The target is an anti-sigma factor antagonist from Victivallis: MELDFKSENGVTVLTMSGRLDSATSGPAEQKISEELSRGGSWIVLMRDLEYVSSAGLRVFLLMAKRLRAAGGKLALAEPAPGVREVLDISGFSTIFTICGDLNDARTALQ

The starting binder is a 113-residue nanobody: QVQLVESGGGLVQPGRSLRLSCAASGYSDEFFVAAWYRQAPGKQRELVASIFIGDFENYADSVKGRFTISRDNGKNTVYLQMNSLKPEDTAVYYCNVFPGKYWGQGTQVTVSS

The two are predicted to dock like this:
């Protein structure tokens, strides 16, 4: 599981690569928690995210809770079909903006 | 096997309150999210409220400030407290939980003079 953080104009784009499962979610959560001090609004770019488990979904809930408390927003961008299905059946579309590409996610955060 | 049973609906006057319950029997896992949906005659089912693990709550704009979703610590029951009920809240209310594809039978709420 690889994480890349890139901030510009008050928006952080987190690119997640690989698998977000019970083995990788703890380390990922710790690193993301450290980086949440950047503030602002975030986009999770899921272009290279191959898999997410229910343990992995908790990471996104942590992010949403922390960002909402600080007045920021969170969008999810470019999930592969399998990942998108997990997001849909878990009810994430009820609390997250999920966009087909990064530019739409940037617009949705405005 | 797993059954979800909604209860607490009824006929009430505008401005009154109802509390809906969704009891999950046979469900042994901690749910990641539980939600209440409603469907009025001739309309599509719409999300009303959801509660995620860690008690992250989400509400439709039409019910914010009036409805509260909650769960018991045993994780077998989800509630929807509905205050200041309006005629447009009239619908069949359904609960749903994840992981899994479990839906309840629904409970009718009618708000009318």
């Amino acid at each position: 599981m690889e994480l890349d953080f890139k901030s510009e104009n008050g928006v952080t784009v987190l690119t997640m690569s690989g698998r977000l499962d019970s083995a990788t979610s703890g380390p990922a959560e710790q690193k993301i928690s450290e980086e949440l001090s950047r503030g602002g609004s975030w986009i999770v770019l899921m272009r290279d995210l191959e898999y997410v488990s229910s343990a992995g979904l908790r990471v996104f809930l942590l992010m949403a809770k922390r960002l909402r408390a600080a007045g920021g927003k969170l969008a999810l961008a470019e999930p592969a079909p399998g990942v998108r299905e997990v997001l849909d059946i878990s009810g994430f579309s009820t609390i997250f903006t999920i966009c087909g590409d990064l530019n739409d996610a940037r617009t949705a955060l405005q | 096997q797993v059954q979800l049973v909604e209860s607490g609906g009824g006929l009430v006057q505008p401005g009154r309150s109802l509390r809906l319950s969704c009891a999950a029997s046979g469900y042994s896992d901690e749910f990641f999210v539980a939600a209440w949906y409603r469907q009025a005659p001739g309309k599509q089912r719409e999300l009303v409220a959801s509660i995620f693990i860690g008690d992250f709550e989400n509400y439709a704009d039409s019910v914010k400030g009036r409805f509260t979703i909650s769960r018991d610590n045993g994780k077998n029951t989800v509630y929807l407290q509905m205050n200041s009920l309006k005629p447009e809240d009239t619908a069949v209310y359904y609960c749903n939980v994840f992981p899994g594809k479990y839906w309840g039978q629904g409970t009718q709420v009618t708000v009318s003079s």

The site is mostly helical. One stretch of the target supplies Leu57, Leu61, Leu62 and Ala64, alongside the positively charged Arg58, Lys65 and Arg68. Another supplies Ile89, Ser90, Phe92, Thr94, Ile95 and the loop residue Gly91. Numbering runs sequentially along each chain and follows no antibody scheme.

The structures and binding outcomes described here are all computed, and none has been measured. Each design is made from the best one so far, called the baseline, and compared with it.

The first design is V33R, in CDR1, where the valine rests against target Ser90. The substitution is predicted to improve binding and enters the baseline. Arginine lies against target Gly91 instead and forms no salt bridge, so any benefit may owe more to its reach than to charge pairing.

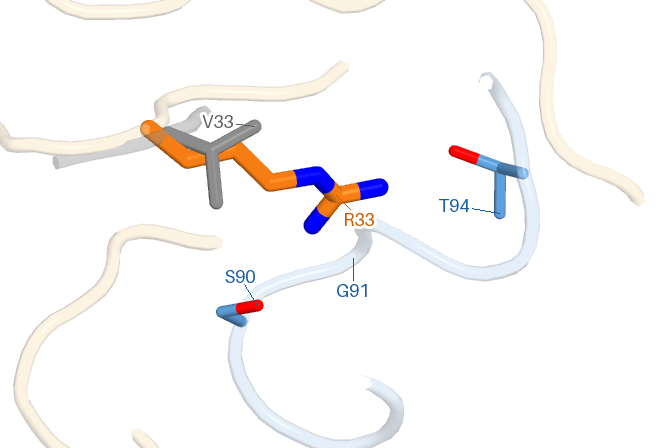
V33R near target Ser90, Gly91 and Thr94, with the old side chain in gray, the new one in orange and target residues in blue. These views use one predicted model apiece and draw its polar contacts as dashes; only those that persist from model to model count as bonds in the text.

R33E/I53Y/F56Y/E57P replaces that arginine and three CDR2 residues. Ile53 touches target Arg58, Phe56 covers target Ala64, Lys65, Arg68 and Ile95, and Glu57 makes a backbone hydrogen bond to target Arg68. Predicted binding is greatly reduced, and the baseline stands. The nanobody can no longer be placed reliably on the target. Charge reversal, added hydroxyls and a backbone-constraining proline could each contribute, but their effects cannot be separated.

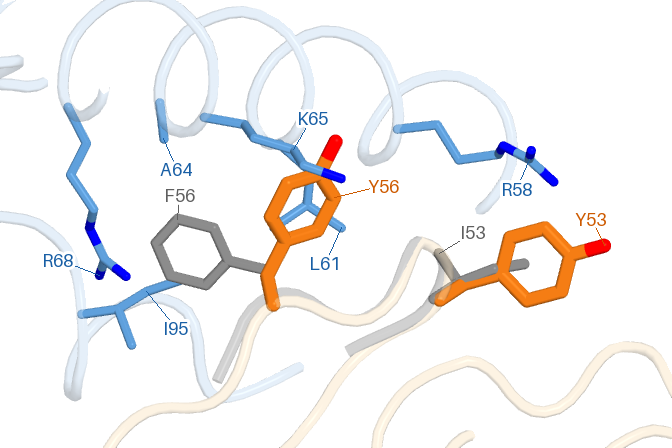
F56Y and I53Y laid onto the earlier design's pose, near target Arg58, Leu61, Lys65, Arg68 and Ile95.

In CDR3, F98L changes a phenylalanine that sits against target Ile89 and Ser90. Predicted binding is improved, so the leucine is kept. It touches only target Ser90, and binder Arg33 also loses its contact with target Gly91. The contacts do not explain the gain, though a smaller side chain may let the surfaces settle together more easily.

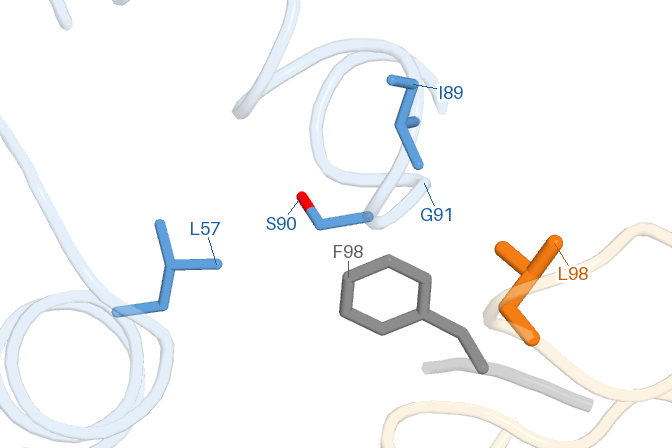
F98L beside target Leu57, Ile89, Ser90 and Gly91.

G54L puts a side chain on a CDR2 glycine whose backbone hydrogen-bonds to target Lys65. This is predicted to impair binding, and the baseline keeps glycine. The leucine reaches target Leu61 and Leu62, but the hydrogen bond goes. Its neighbours shift too: although Ile53 and Asn58 gain contacts, Phe52, Glu57 and Asn58 lose target Leu61, Arg68 and Ile95, respectively. In this sequence, the loop seems to fit leucine only by giving up other interactions.

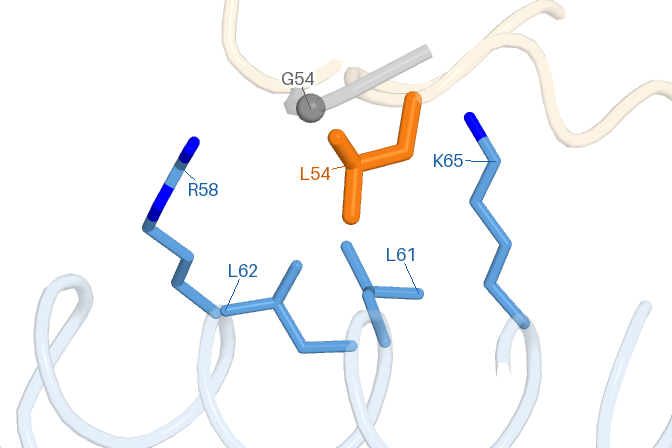
G54L among target Arg58, Leu61, Leu62 and Lys65.

S28T/F31I/I53L/G54L combines the same substitution with three others. Ser28 and Phe31 in CDR1 have no consistent contact with the target, Ile53 leans on target Arg58, and Gly54 has its bond to target Lys65. The combination is predicted to improve binding, and all four substitutions carry forward.

Leu54 now nestles against target Arg58, Leu61 and Leu62 while keeping the backbone bond to Lys65. Leu53 only grazes target Leu61, and Thr28 and Ile31 stay off the interface. The effect of Leu54 evidently depends on its surroundings. Removing the beta-branched isoleucine next door may give the loop room to adjust, but the CDR1 changes could matter too.

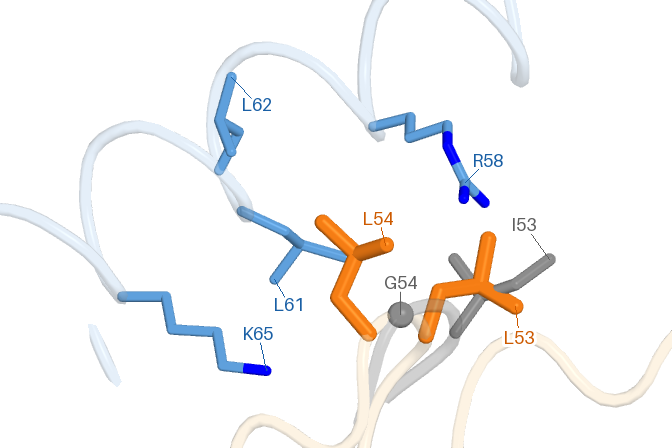
G54L and I53L with target Arg58, Leu61, Leu62 and Lys65.

E57T replaces the CDR2 glutamate whose backbone bonds to target Arg68. Predicted binding is reduced, so glutamate stays. Threonine loses that bond and merely brushes target Ile95, while Phe32, Leu47 and Phe52 of the binder each give up a contact. A beta-branched residue may alter the local backbone, and removing a negative charge near an arginine may add to the cost.

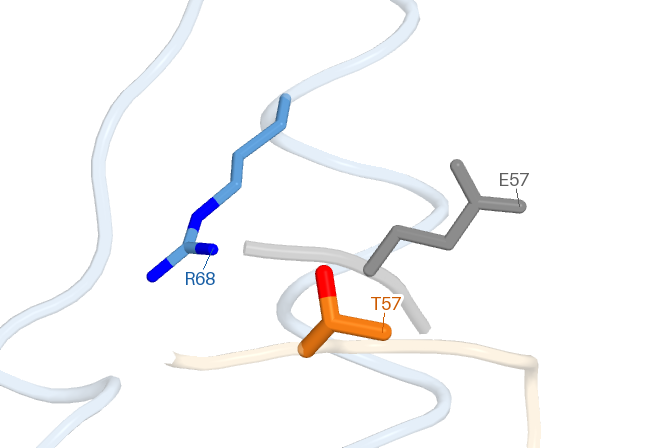
E57T next to target Arg68.

L53Y/L54Q/N58T/L98Y spans CDR2 and CDR3. Beforehand, Leu53 grazes target Leu61, Leu54 covers target Arg58, Leu61 and Leu62, Asn58 meets target Ile95, and Leu98 meets target Ser90. The design is predicted to impair binding severely and is set aside. Tyr53 reaches target Arg58, Thr58 keeps target Ile95, and Tyr98 touches target Ile89 and Ser90, but Gln54 makes no lasting contact. Binder Asp55 gains a salt bridge to target Lys65, while Glu57 loses its bond to target Arg68. Lost packing at position 54 and added bulk at 98 are both plausible causes.

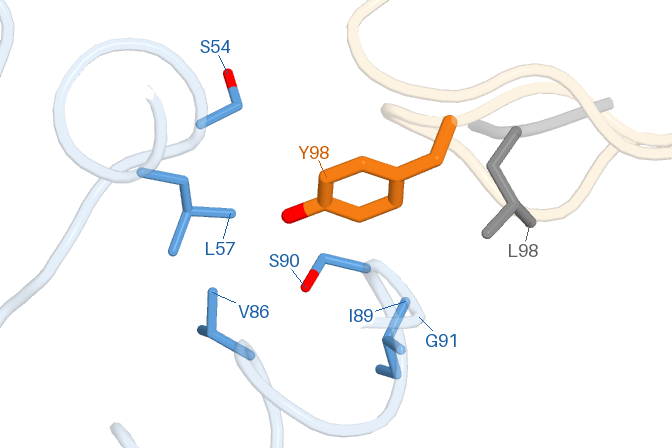
L98Y with target Leu57, Val86, Ile89, Ser90 and Gly91.

L54W exchanges the leucine lying on target Arg58, Leu61 and Leu62 for the largest side chain. Predicted binding falls sharply, and leucine is retained. Tryptophan touches target Leu61, Leu62 and Lys65 but lacks the backbone hydrogen bond. Binder Glu30 gains a salt bridge to target Arg58, yet Phe32, Leu47 and Phe56 lose target Ser90, Thr94 and Ile95, respectively. The bulky ring may tilt the nanobody away from that side of the site.

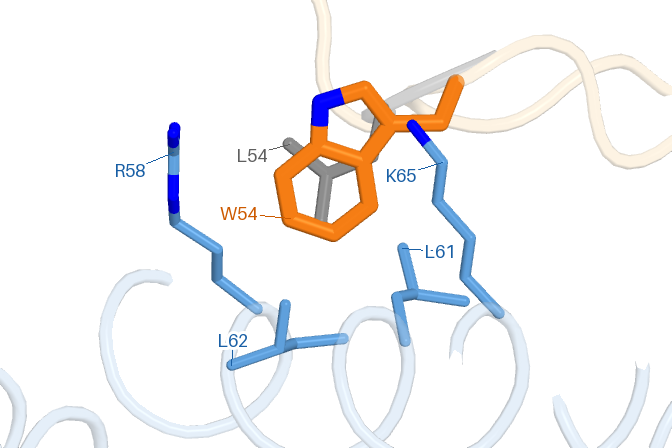
L54W among target Arg58, Leu61, Leu62 and Lys65.

K101N alters a CDR3 lysine that has no persistent contact with the target. It is predicted to improve binding and joins the baseline. Asparagine makes no such contact either, and the binder's framework residue Leu47 comes away from target Thr94, so the contacts offer no explanation. Removing a positive charge might help against a site rich in arginine and lysine, but that is conjecture.

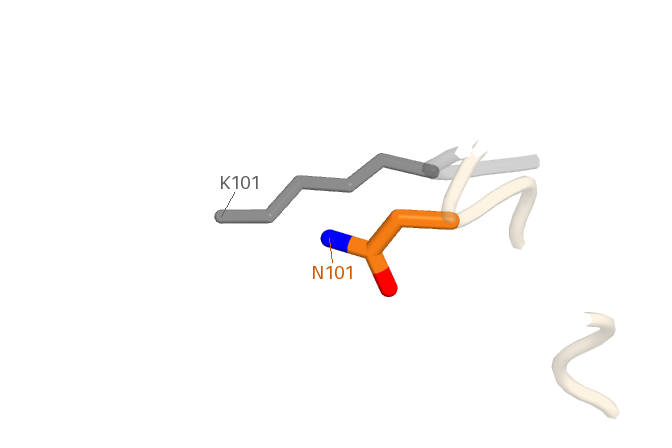
K101N, with no target residue close enough to be drawn.

L54D places a carboxylate where leucine touches target Arg58, Leu61 and Leu62. Predicted binding is reduced, and the baseline is unchanged. Aspartate keeps the backbone bond to target Lys65 but loses the side-chain packing, and it forms no salt bridge despite the positive charges nearby. A short, charged group is probably a poor partner for the target's two leucines.

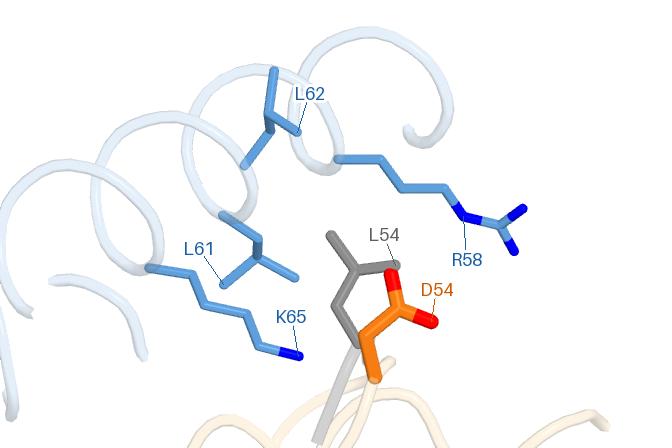
L54D beside target Arg58, Leu61, Leu62 and Lys65.

In CDR1, F32Q replaces a ring that spans target Leu57, Leu61, Ser90 and Phe92. The result is a large drop in predicted binding, so Phe32 remains. Glutamine manages only a glancing contact with target Ser54, and binder Asn58 loses a hydrogen bond it makes to target Arg68 in the baseline. The phenylalanine appears to fill a hydrophobic hollow between the two stretches of the site, which a flexible amide cannot do.

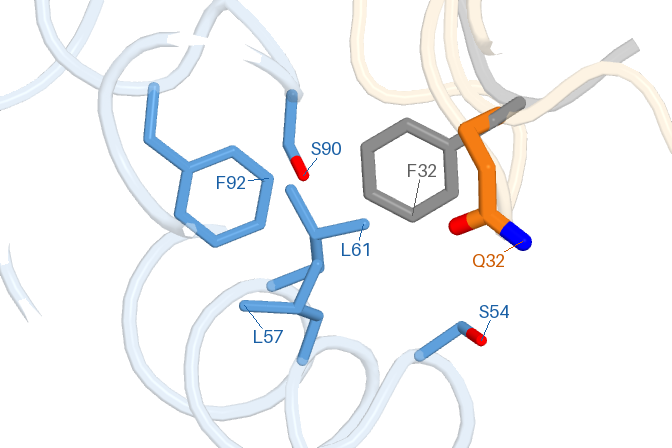
F32Q with target Ser54, Leu57, Leu61, Ser90 and Phe92.

F52L changes the CDR2 phenylalanine seated on target Leu61, Gly91, Phe92 and Ile95. The substitution is predicted to impair binding strongly and is not kept. Leucine holds on to all of these but Gly91. However, binder Glu57 and Asn58 both lose their hydrogen bonds to target Arg68, and Leu54 slips off target Arg58. Hydrophobicity alone seems insufficient here, perhaps because the flat ring also positions the rest of CDR2.

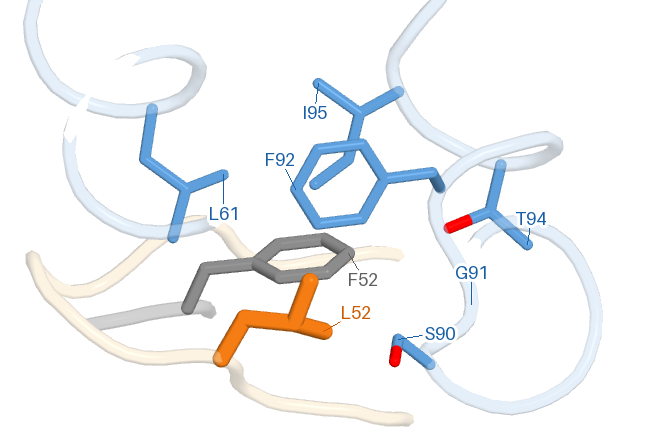
F52L near target Leu61, Gly91, Phe92 and Ile95.

F56V shortens a CDR2 side chain that now lies across target Leu61, Ala64, Lys65, Arg68 and Ile95. With valine, predicted binding is reduced, and the baseline keeps phenylalanine. Of those contacts only Leu61 survives, and the bond from binder Asn58 to target Arg68 disappears. Lysine and arginine have long hydrocarbon stems that a ring can rest against, and valine is probably too short to reach them.

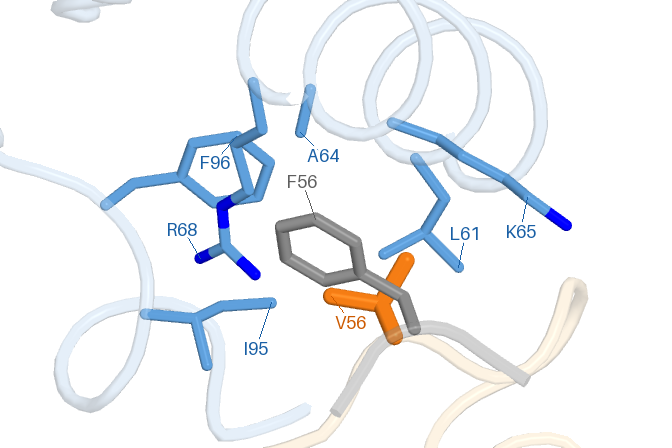
F56V with target Leu61, Ala64, Lys65, Arg68 and Ile95.

F52R introduces arginine in place of the ring on target Leu61, Gly91, Phe92 and Ile95. Predicted binding is greatly reduced, and the design is dropped. No dependable arrangement of the complex emerges, so new contacts cannot be assigned. The likely difficulty is burying a charge against a nonpolar patch with no acidic partner.

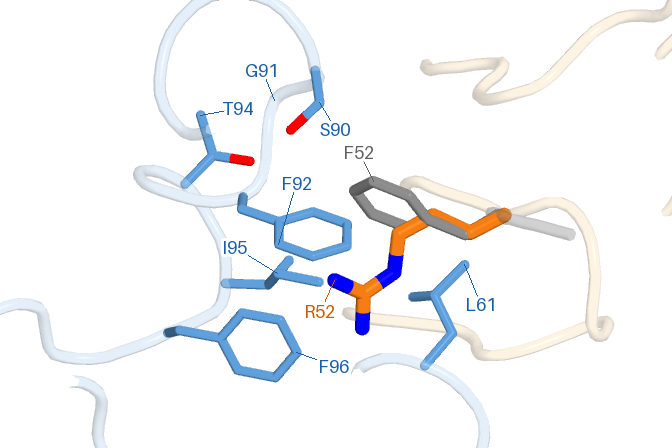
F52R laid onto the earlier design's pose, near target Leu61, Gly91, Phe92 and Ile95.

F56D puts a negative charge where the ring meets target Lys65 and Arg68, along with Leu61, Ala64 and Ile95. This is predicted to impair binding severely, and Phe56 stays. The position of the nanobody becomes too uncertain to read contacts from. Together with the milder loss from valine, this suggests that the position needs nonpolar surface more than a complementary charge.

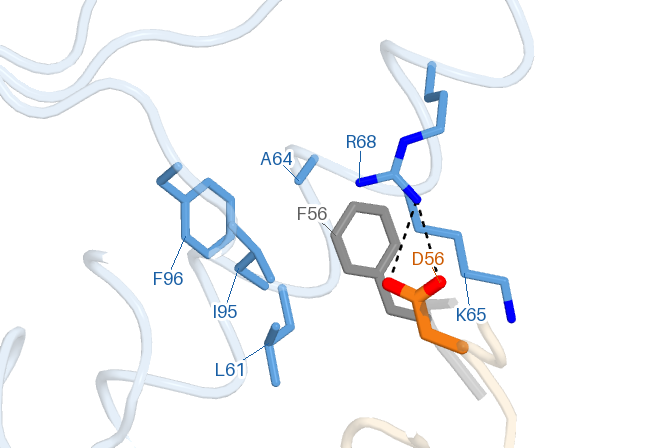
F56D with target Leu61, Ala64, Lys65, Arg68 and Ile95.

L98Y, now on its own, replaces the CDR3 leucine that touches target Ser90. Predicted binding drops steeply, so leucine is retained. Tyrosine contacts target Ser90, Gly91 and Thr94, and binder Arg33 gains contacts with the latter two, including a hydrogen bond to Thr94. Meanwhile Phe52 loses target Phe92 and Phe56 loses target Ile95. The larger residue seems to add contacts at the edge by disturbing the centre, which fits the earlier preference for leucine over phenylalanine.

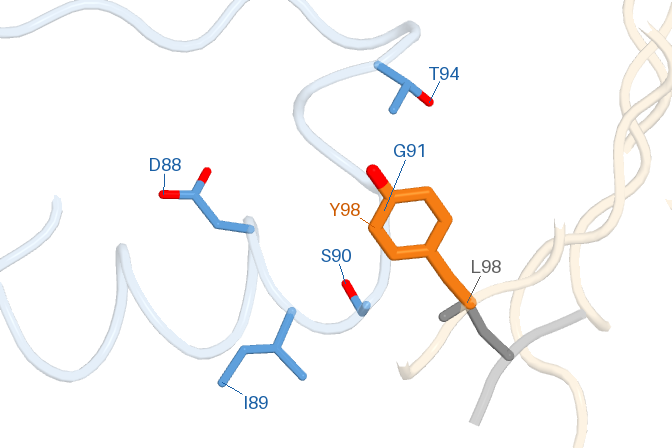
L98Y beside target Asp88, Ile89, Ser90, Gly91 and Thr94.

L54F substitutes a phenyl ring for the leucine side chain on target Arg58, Leu61 and Leu62. It is predicted to impair binding and does not carry forward. Like tryptophan, it touches target Leu61, Leu62 and Lys65 without the backbone hydrogen bond. Binder Glu57 and Asn58 also lose their bonds to target Arg68. Aromatic bulk probably displaces the loop, with a smaller penalty for phenylalanine than for tryptophan.

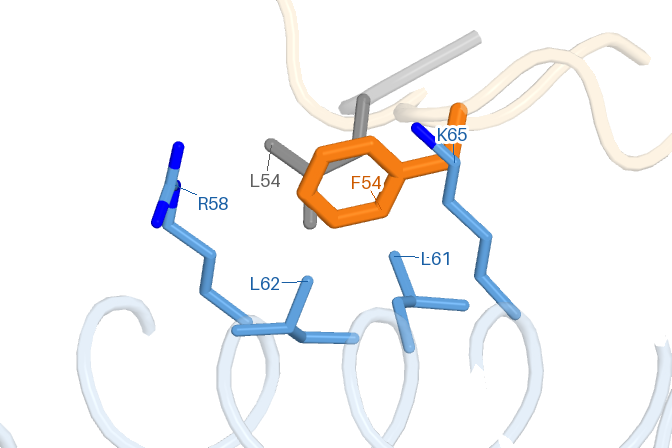
L54F among target Arg58, Leu61, Leu62 and Lys65.

F32H swaps one ring for another at the CDR1 position facing target Leu57, Leu61, Ser90 and Phe92. Predicted binding is much reduced, and the baseline holds. Histidine hydrogen-bonds to target Ser54 and Ser90 and still touches Leu57, but it loses target Leu61 and Phe92. As with glutamine, a polar side chain apparently cannot make up for the lost hydrophobic packing.

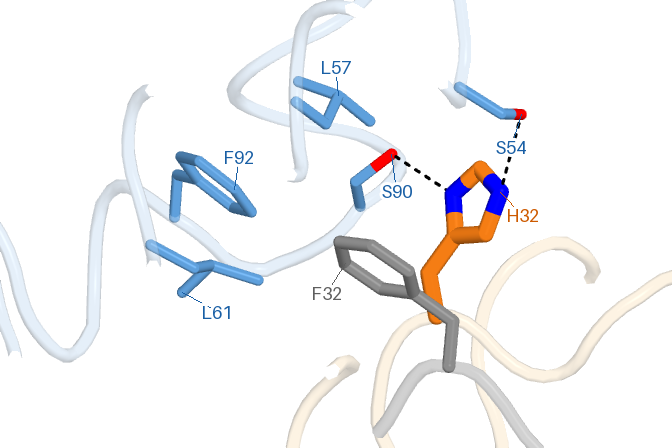
F32H with target Ser54, Leu57, Leu61, Ser90 and Phe92.

F32N/F52Y/L53M/L98V changes the two rings that share target Leu61 and Phe92, together with Leu53, which skims target Arg58 and Leu61, and Leu98, which rests on target Ser90. The set is predicted to impair binding greatly and is not adopted. The modelling yields no trustworthy placement on the target. Asn32 is a reasonable suspect, given the other polar replacements at that binder position, but no single substitution can be blamed.

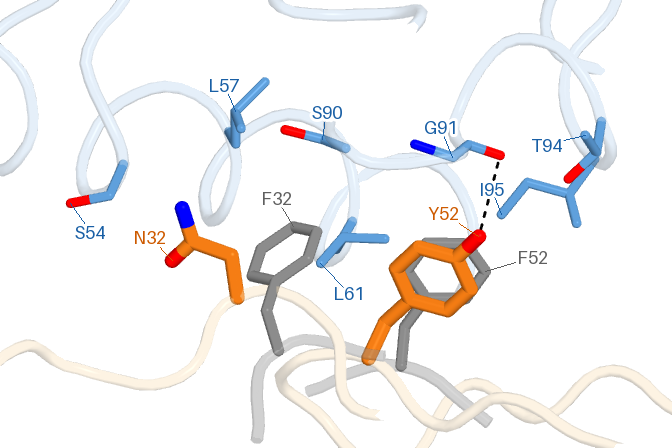
F52Y and F32N near target Leu57, Leu61, Ser90, Gly91 and Ile95.

The best design overall carries S28T/F31I/V33R/I53L/G54L/F98L/K101N. Its predicted binding is greatly improved over the starting nanobody, and its interface is modelled with confidence.

Its sequence is: QVQLVESGGGLVQPGRSLRLSCAASGYTDEIFRAAWYRQAPGKQRELVASIFLLDFENYADSVKGRFTISRDNGKNTVYLQMNSLKPEDTAVYYCNVLPGNYWGQGTQVTVSS

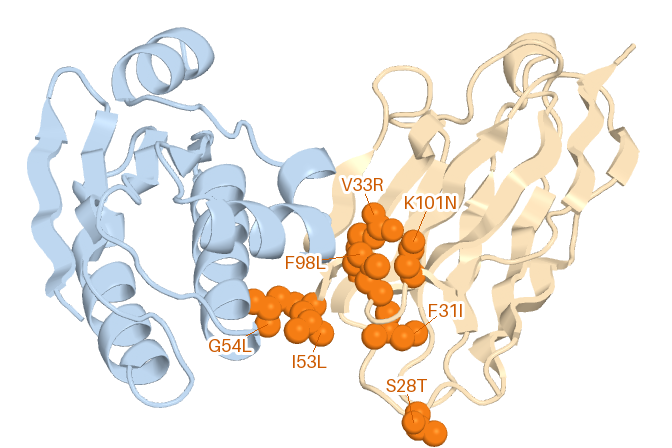
The whole final complex, with the target in pale blue, the binder in pale orange and side chains that differ from the start as orange spheres.

For this target, the predictions favor a hydrophobic core of three binder phenylalanines around target Leu61. Phe32 extends to target Leu57, Ser90 and Phe92, Phe52 to target Gly91, Phe92 and Ile95, and Phe56 to target Ala64, Lys65, Arg68 and Ile95. Every smaller, polar or charged replacement tried at these positions reduces predicted binding.

Around that core, they favor medium-sized aliphatic side chains: Leu98 against target Ser90, and Leu54 against target Arg58, Leu61 and Leu62, although Leu54 is favored only in the company of S28T/F31I/I53L. They also favor keeping Glu57 and a CDR2 shape that preserves the hydrogen bonds to target Lys65 and Arg68. Binder Arg33 and Asn101 each improve predicted binding when introduced, though neither has a regular target contact in the final model.

The changes to avoid, on these predictions, are aromatic bulk at binder positions 54 and 98, polar side chains at 32, a smaller or charged residue at 52, and aspartate at 54 or 56. Despite its positive charges, this site appears to reward well-fitted nonpolar packing more than added acidic groups.